Mutating a helical minibinder against ribonuclease VapC

The target is ribonuclease VapC from Candidatus Gottesmanbacteria.

Target sequence: MAKLLDANTVIRYLTADDEKKAKRVEKFLRQTTEKLILTDVTVAEVVWVLESHYEVPKSDIVAKLQLFLTLETVHAAKPLLSDALTFYWSYNIDYIDAYIAAYAIHHDVDTIVSYDHDLDKIPSISREEP

Starting binder sequence: SAEEAREANEAVAKAALAILEYLLEQGATLSPEFREYRAERAEKYGADNPELREKIRRVLEELKRQQ

Predicted complex (target, then binder):
Amino acid sequence: MAKLLDANTVIRYLTADDEKKAKRVEKFLRQTTEKLILTDVTVAEVVWVLESHYEVPKSDIVAKLQLFLTLETVHAAKPLLSDALTFYWSYNIDYIDAYIAAYAIHHDVDTIVSYDHDLDKIPSISREEP
Amino acid sequence: SAEEAREANEAVAKAALAILEYLLEQGATLSPEFREYRAERAEKYGADNPELREKIRRVLEELKRQQ
Repeated sequence: MAKLLDANTVIRYLTADDEKKAKRVEKFLRQTTEKLILTDVTVAEVVWVLESHYEVPKSDIVAKLQLFLTLETVHAAKPLLSDALTFYWSYNIDYIDAYIAAYAIHHDVDTIVSYDHDLDKIPSISREEP
Repeated sequence: SAEEAREANEAVAKAALAILEYLLEQGATLSPEFREYRAERAEKYGADNPELREKIRRVLEELKRQQ
């Protein structure tokens, strides 16, 4: 049986800003034997909220999500998401750019059509303008 | 430039090491497949820095042992 994790649930767990909800999520994650699906879009939302609303430093966002991805019950594109998070921190670029670069690399696509010069920081891909 | 590419790869390797050290500190469990993937990435991004590659390799071995 499978269920989806939404961004708010993940945020409660990672920030523990609502102690009661955070404890409930922690208990749920510890006790569940079900497949919990974490989508690429949800990860992007979590990153944006943690950075923009909670003003969490990139290194902490990355550390927390990389740890979250180690949970066996959490099912996600873990190699892809792990690379995206690492690029987001190490290249100091927007998460969406990091994700697109990781996606390109994982699908053996070497060229990204974009006006965003931040992508030039990534050696294994090429940027092309229309 | 080749120098910019080496610096960029080193930045990724340093971030990867910091992430792995955090995971070890937290007692995380990595699947064998995911651990192997991270080792492969460490070889790629640490190619020009043997000291970083060795540090990453050691942390990955320690993560394997704590499982």

However plausible they seem, the structures and binding effects described here are computed predictions, not measurements.

The first variant combines A11Y in the binder's first helix with Y37W in its second, and is a far poorer predicted binder than the starting design. Binder Y37 lay against target P79, D83 and H106, hydrogen bonding to the latter two. In the variant the binder docks differently: W37 only grazes target Y13, while Y11, replacing an alanine that brushed target S90, takes over P79 and D83. The two rings may compete for that patch.

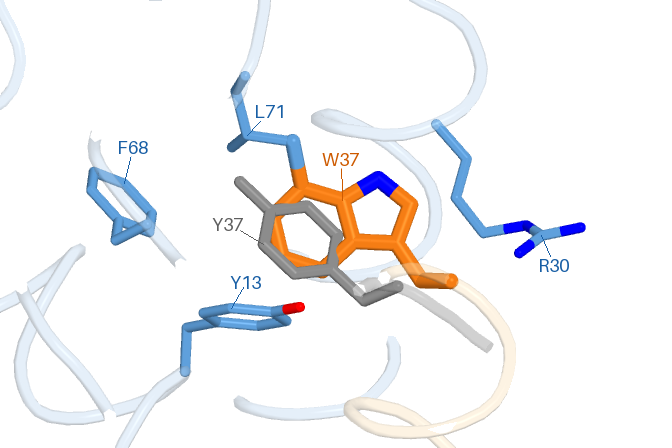
Y37W near target Y13, R30, F68 and L71, with the old binder laid onto the new pose; in the close-ups, old side chains are gray, new ones orange and target residues blue. Here and below, any dashes link polar atoms that lie close in one sampled model; a bond that most other predictions lack is treated as absent in the text.

With A15K in the first helix and R38W in the second, predicted affinity is higher. Binder K15 keeps the alanine's contacts with target W89 and S90, where its long aliphatic stem could cover more surface. W38 gives up the arginine's hydrogen bonds to target Q66 and S82 and rests against Q66 instead, while binder V12 shifts from target F87 to S90. Added burial may outweigh the lost bonds, though neither mutation can be credited alone. Both are carried forward in what is now the current lead.

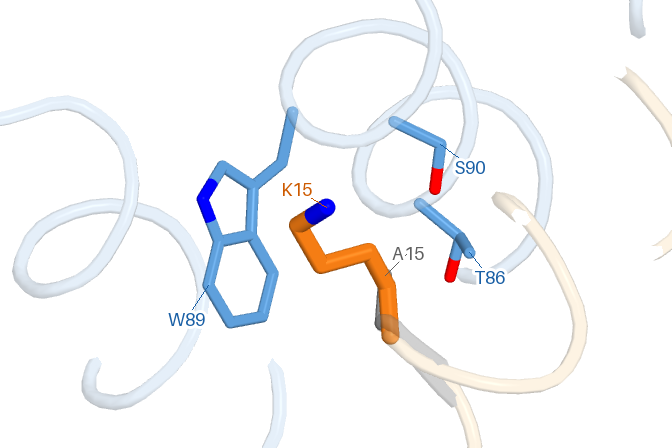
A15K beside target T86, W89 and S90.

A8V and K44R together are predicted to bind much worse than the current lead. Binder A8, early in the first helix, sat against target P123, and K44, in the second, only skimmed target I105. The variant has no reliable placement on the target. A branched valine may crowd a spot that suits alanine, but the arginine could also contribute.

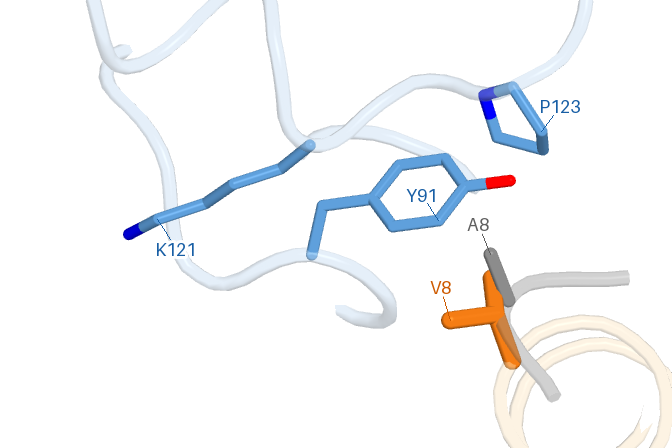
A8V with target Y91, K121 and P123.

Pairing A28T, in the loop between these helices, with R41N in the second helix is expected to hurt badly. Binder A28 touched target T70, and R41 formed a salt bridge with target D83 and a hydrogen bond with S82. No dependable complex emerges. Asparagine is short and neutral, so losing the charge pair is a plausible cause.

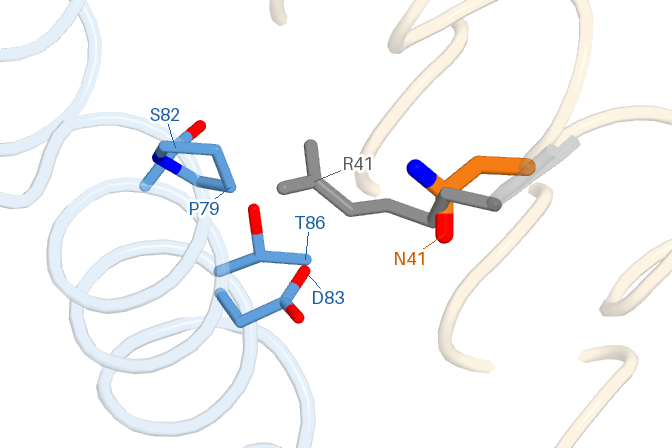
R41N with target P79, S82, D83 and T86.

Predicted affinity is far lower for V12I with W38N. Binder I12 adds target T86 and F87 to the valine's contacts with S90 and Y91, but N38 finds no lasting partner where the tryptophan covered target Q66. Binder A5 also loses target P123, and I19 loses T86. Broader contact at position 12 apparently cannot offset these losses.

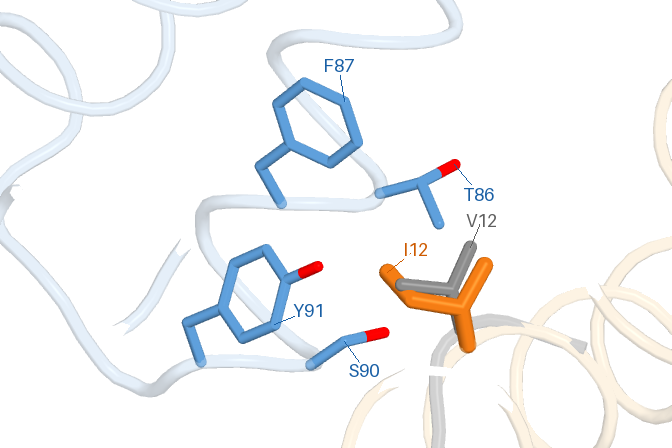
V12I among target T86, F87, S90 and Y91.

L23Q and Q26L swap two residues late in the first helix, and the result is a much poorer predicted binder. Binder L23 lay on target L67 and T70, with Q26 also on L67. The variant cannot be placed with confidence. A polar amide probably suits this nonpolar contact poorly, and a leucine one turn along does not rescue it.

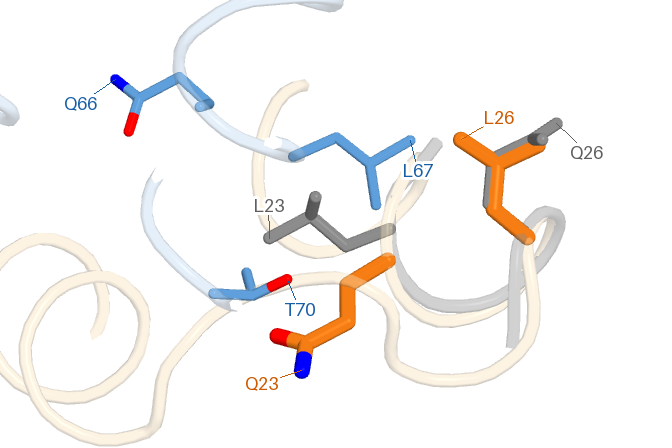
L23Q and Q26L near target Q66, L67 and T70, with the variant laid onto the earlier design's pose.

The combination of L23I and R41W is predicted to be very harmful. Binder I23 retains target L67 and T70 and adds Q66. W41 hydrogen bonds to target D83 and touches T86, but cannot form the arginine's salt bridge. Although binder K15 gains a hydrogen bond to the backbone of target W89, binder A5, A18 and I19 lose target P123, W89 and T86, respectively. A neutral hydrogen bond may be a poor substitute for the charge pair.

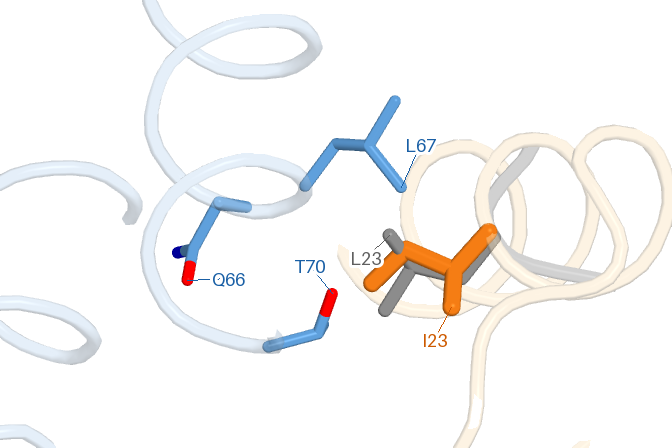
L23I beside target Q66, L67 and T70.

A variant carrying L23H and W38Y is predicted to bind far worse. The binder's leucine covered target L67 and T70 and its tryptophan covered Q66, whereas the new pair yields no trustworthy pose. Histidine again brings polarity to position 23, and tyrosine offers a smaller ring at 38; either could be responsible.

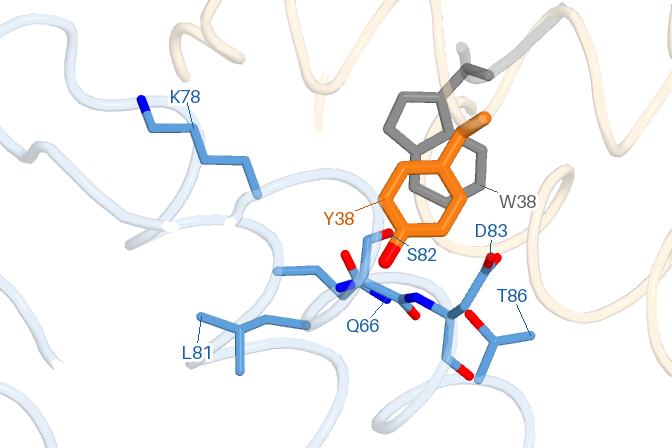
W38Y near target Q66, K78, L81, S82, D83 and T86, with the variant laid onto the earlier design's pose.

V12E, Y22E and Y45L are together expected to hurt severely. Binder V12 met target S90 and Y91, Y22 in the same helix met A63 and L67, and Y45 in the second helix met F87. No convincing docking remains. Two carboxylates on largely nonpolar surfaces would be costly to strip of water, which may explain the outcome.

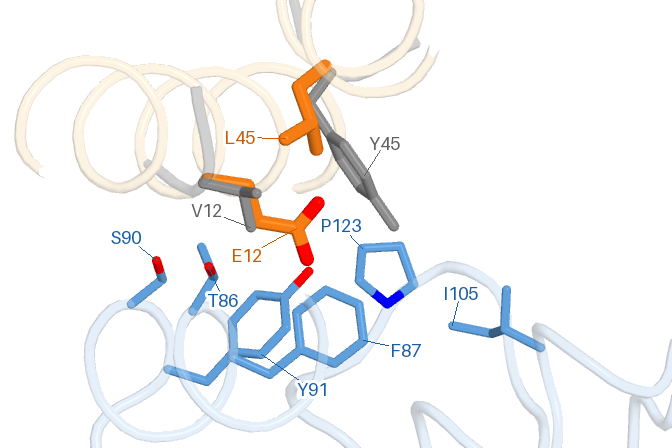
V12E and Y45L near target T86, F87, S90, Y91, I105 and P123, with the variant laid onto the earlier design's pose.

For Y22W with Y37N, predicted affinity is much lower. The binder shifts, carrying position 22 from target A63 and L67 to V62, T86 and W89. Binder N37 has no stable contact, whereas the tyrosine rested on target P79. The larger ring may favor another site just as the second helix loses a foothold.

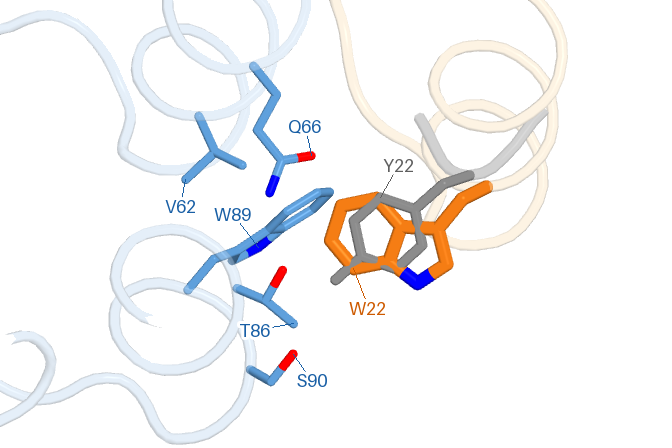
Y22W with target V62, Q66, T86, W89 and S90, the old binder laid onto the new pose.

Y37V and R41T, a turn apart in the second helix, make a far poorer predicted binder. Neither short side chain holds on to the target, so the contact with target P79 and the bonds to S82 and D83 disappear. The pose moves, and binder V12 leaves target S90. Both positions seem to need more reach, and β-branched residues also tend to destabilize helices.

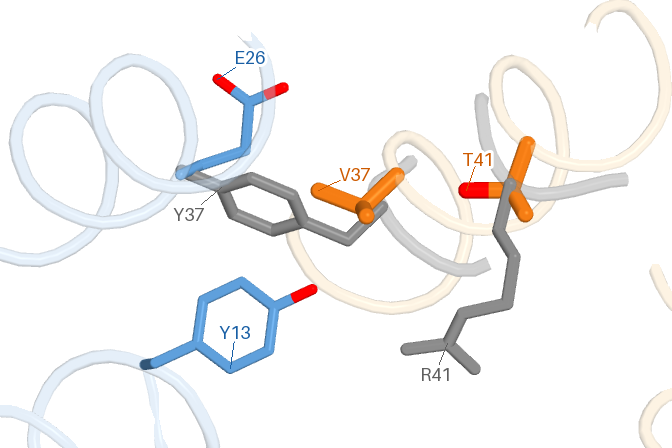
Y37V and R41T with target Y13 and E26, the old binder laid onto the new pose.

The adjacent mutations A11K and V12Y are predicted to bind better. Binder Y12 trades the valine's contacts with target S90 and Y91 for T86 and F87, and hydrogen bonds to D83. Binder K11 now lies against target Y91, where the alanine merely brushed S90. Binder A8 gains packing and a backbone hydrogen bond with target Y91, and K44 bonds to target S124, although A5 loses P123 and Y45 largely leaves F87. Tyrosine plausibly fits because its ring covers nonpolar surface while its hydroxyl reaches the aspartate. Both mutations join the current lead.

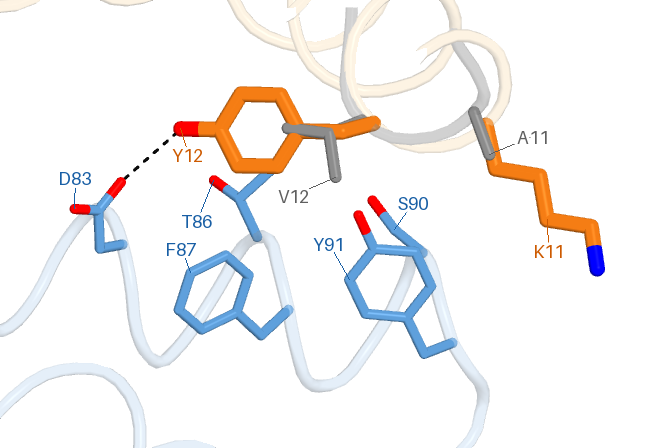
V12Y and A11K with target D83, T86, F87, S90 and Y91.

W38Q with Y45S is predicted to be harmful. Binder Q38 hydrogen bonds to target S82 rather than covering Q66, and S45 loses the tyrosine's faint contacts with target F87, Y91 and P123. Binder Y37 gains packing and a hydrogen bond with target H106 but leaves S82, while K11 and F34 lose target Y91 and L69. The new polar bonds appear not to repay the lost packing.

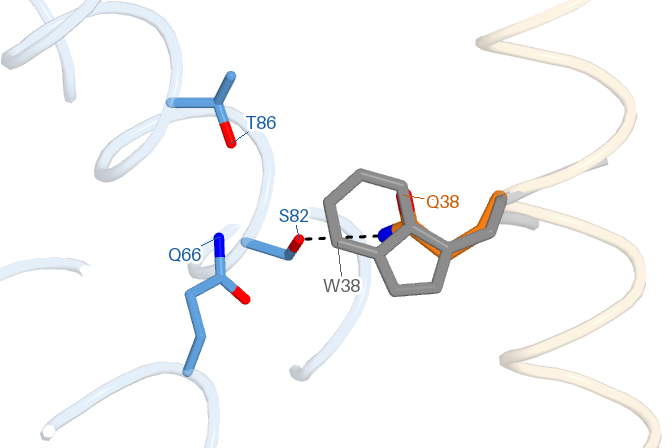
W38Q beside target Q66, S82 and T86.

Introducing I19H and L23Q gives a far lower predicted affinity. Binder I19, midway along the first helix, nestled among target V62, Q66, T86 and W89, and L23 extended that nonpolar stripe over L67 and T70. With both made polar, no reliable pose is found, consistent with this stripe anchoring the helix.

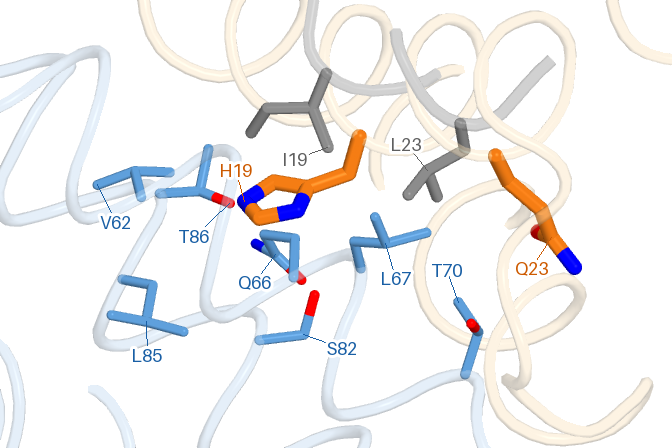
I19H and L23Q near target V62, Q66, L67, T70, S82, L85 and T86, with the variant laid onto the earlier design's pose.

Y12K and F34Y are jointly expected to hurt greatly. Binder Y12 engaged target D83, T86 and F87, while F34, early in the second helix, sat among target L69, K78 and S82. The variant's position is left uncertain. Lysine might pair with the aspartate but lacks the ring, and the added hydroxyl at 34 may have little room.

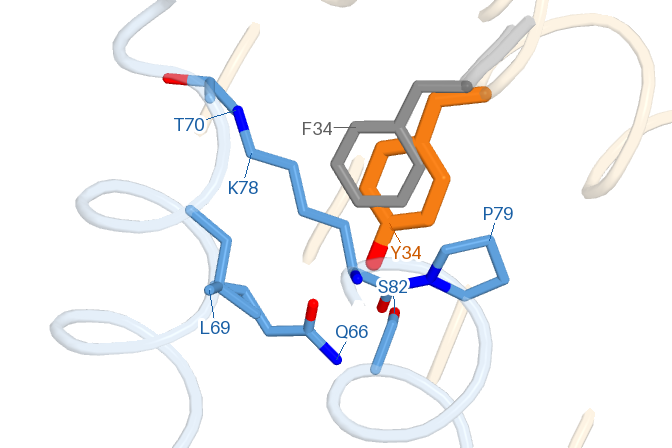
F34Y near target Q66, L69, T70, K78, P79 and S82, with the variant laid onto the earlier design's pose.

The triple mutant A16Y, F34L and Y37H is predicted to bind much worse. Binder Y16, in the first helix, only grazes target T86, as the alanine did. L34 keeps target K78 but loses L69 and S82. H37 no longer packs against target S82 and D83, but retains P79 and hydrogen bonds to its backbone and to D83. Binder E33 gains target P79, while K11 and L30 lose Y91 and T70. Thinner packing around position 34 is one possible cause.

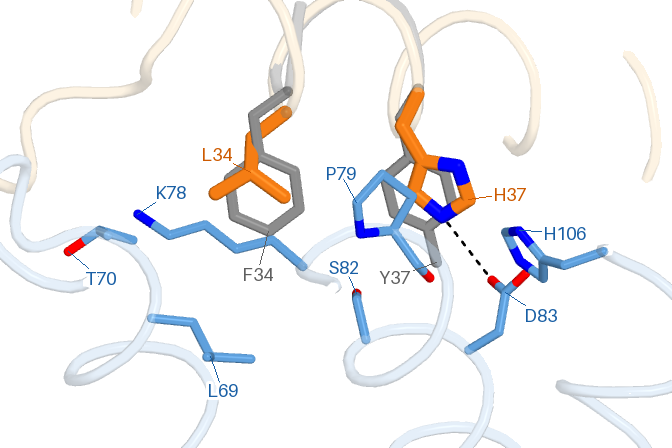
Y37H and F34L with target L69, T70, K78, P79, S82, D83 and H106.

A8F, A18G and A28I together produce a far poorer predicted binder, with no credible pose. Each binder alanine touched the target: A8 at Y91 and P123, A18 at W89 and A28 at T70. Larger residues may not fit at 8 and 28, and glycine both removes a contacting methyl group and tends to loosen a helix.

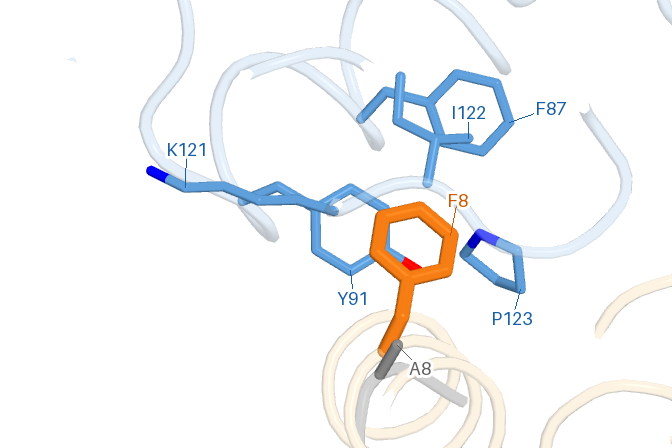
A8F near target F87, Y91, K121, I122 and P123, with the variant laid onto the earlier design's pose.

A5R in the first helix, T29K in the loop and Y37H are together expected to help. Binder R5 just reaches target P123, where the alanine had no steady contact, and K29 skims target T70, as the threonine skimmed T70 and E72. H37 keeps target P79 but gives up S82 and the hydrogen bonds to D83. These contacts do not explain the gain. They do come with Y37H in a favorable setting, suggesting that A16Y or F34L caused the earlier setback. All three mutations are kept.

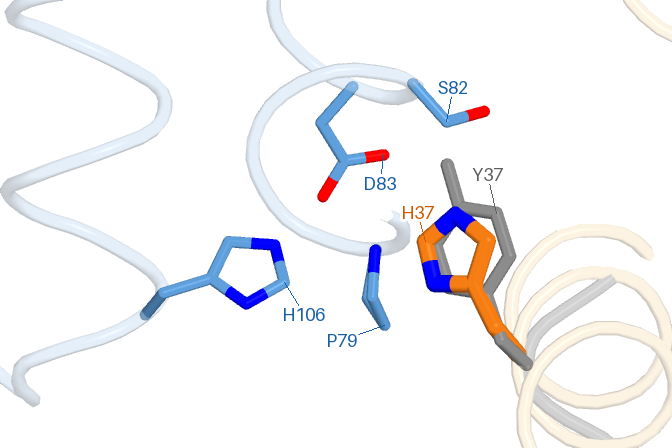
Y37H with target P79, S82, D83 and H106.

This design is the best overall. It carries A5R, A11K, V12Y, A15K, T29K, Y37H and R38W, has a confidently modelled interface, and is predicted to bind far better than the starting design.

Final binder sequence: SAEERREANEKYAKKALAILEYLLEQGAKLSPEFREHWAERAEKYGADNPELREKIRRVLEELKRQQ

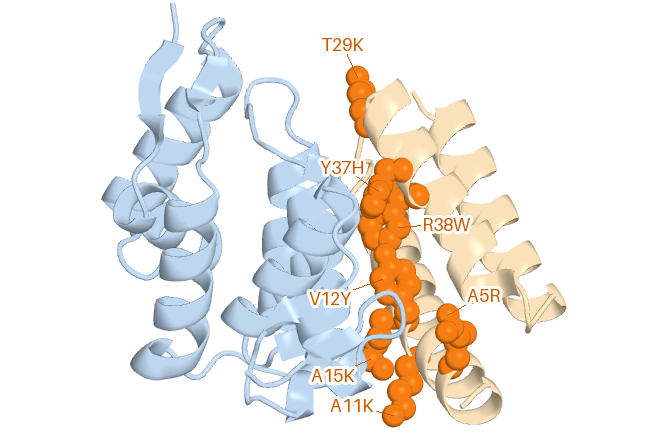
The whole final complex, with the target pale blue, the binder pale orange and side chains that differ from the start as orange spheres.

Because mutations always come in groups, the preferences of single positions remain inferences. Along the binder's first helix, the predictions favor nonpolar I19 and L23, with Y22 beside them, over the target surface formed by V62, A63, Q66, L67, T70 and W89. They favor a tyrosine at binder position 12 that covers target T86 and F87 while bonding to D83, lysines at 11 and 15 against target Y91 and W89, and alanines at 8, 18 and 28. In the second helix they favor F34 against target L69, K78 and S82, a histidine or tyrosine at 37 on P79, W38 over Q66, and R41 in a salt bridge with D83. They disfavor polar or charged replacements at binder positions 19, 22 and 23, a charge at 12, extra bulk at 8 and 28, short side chains at 37, smaller ones at 38, and loss of the arginine at 41.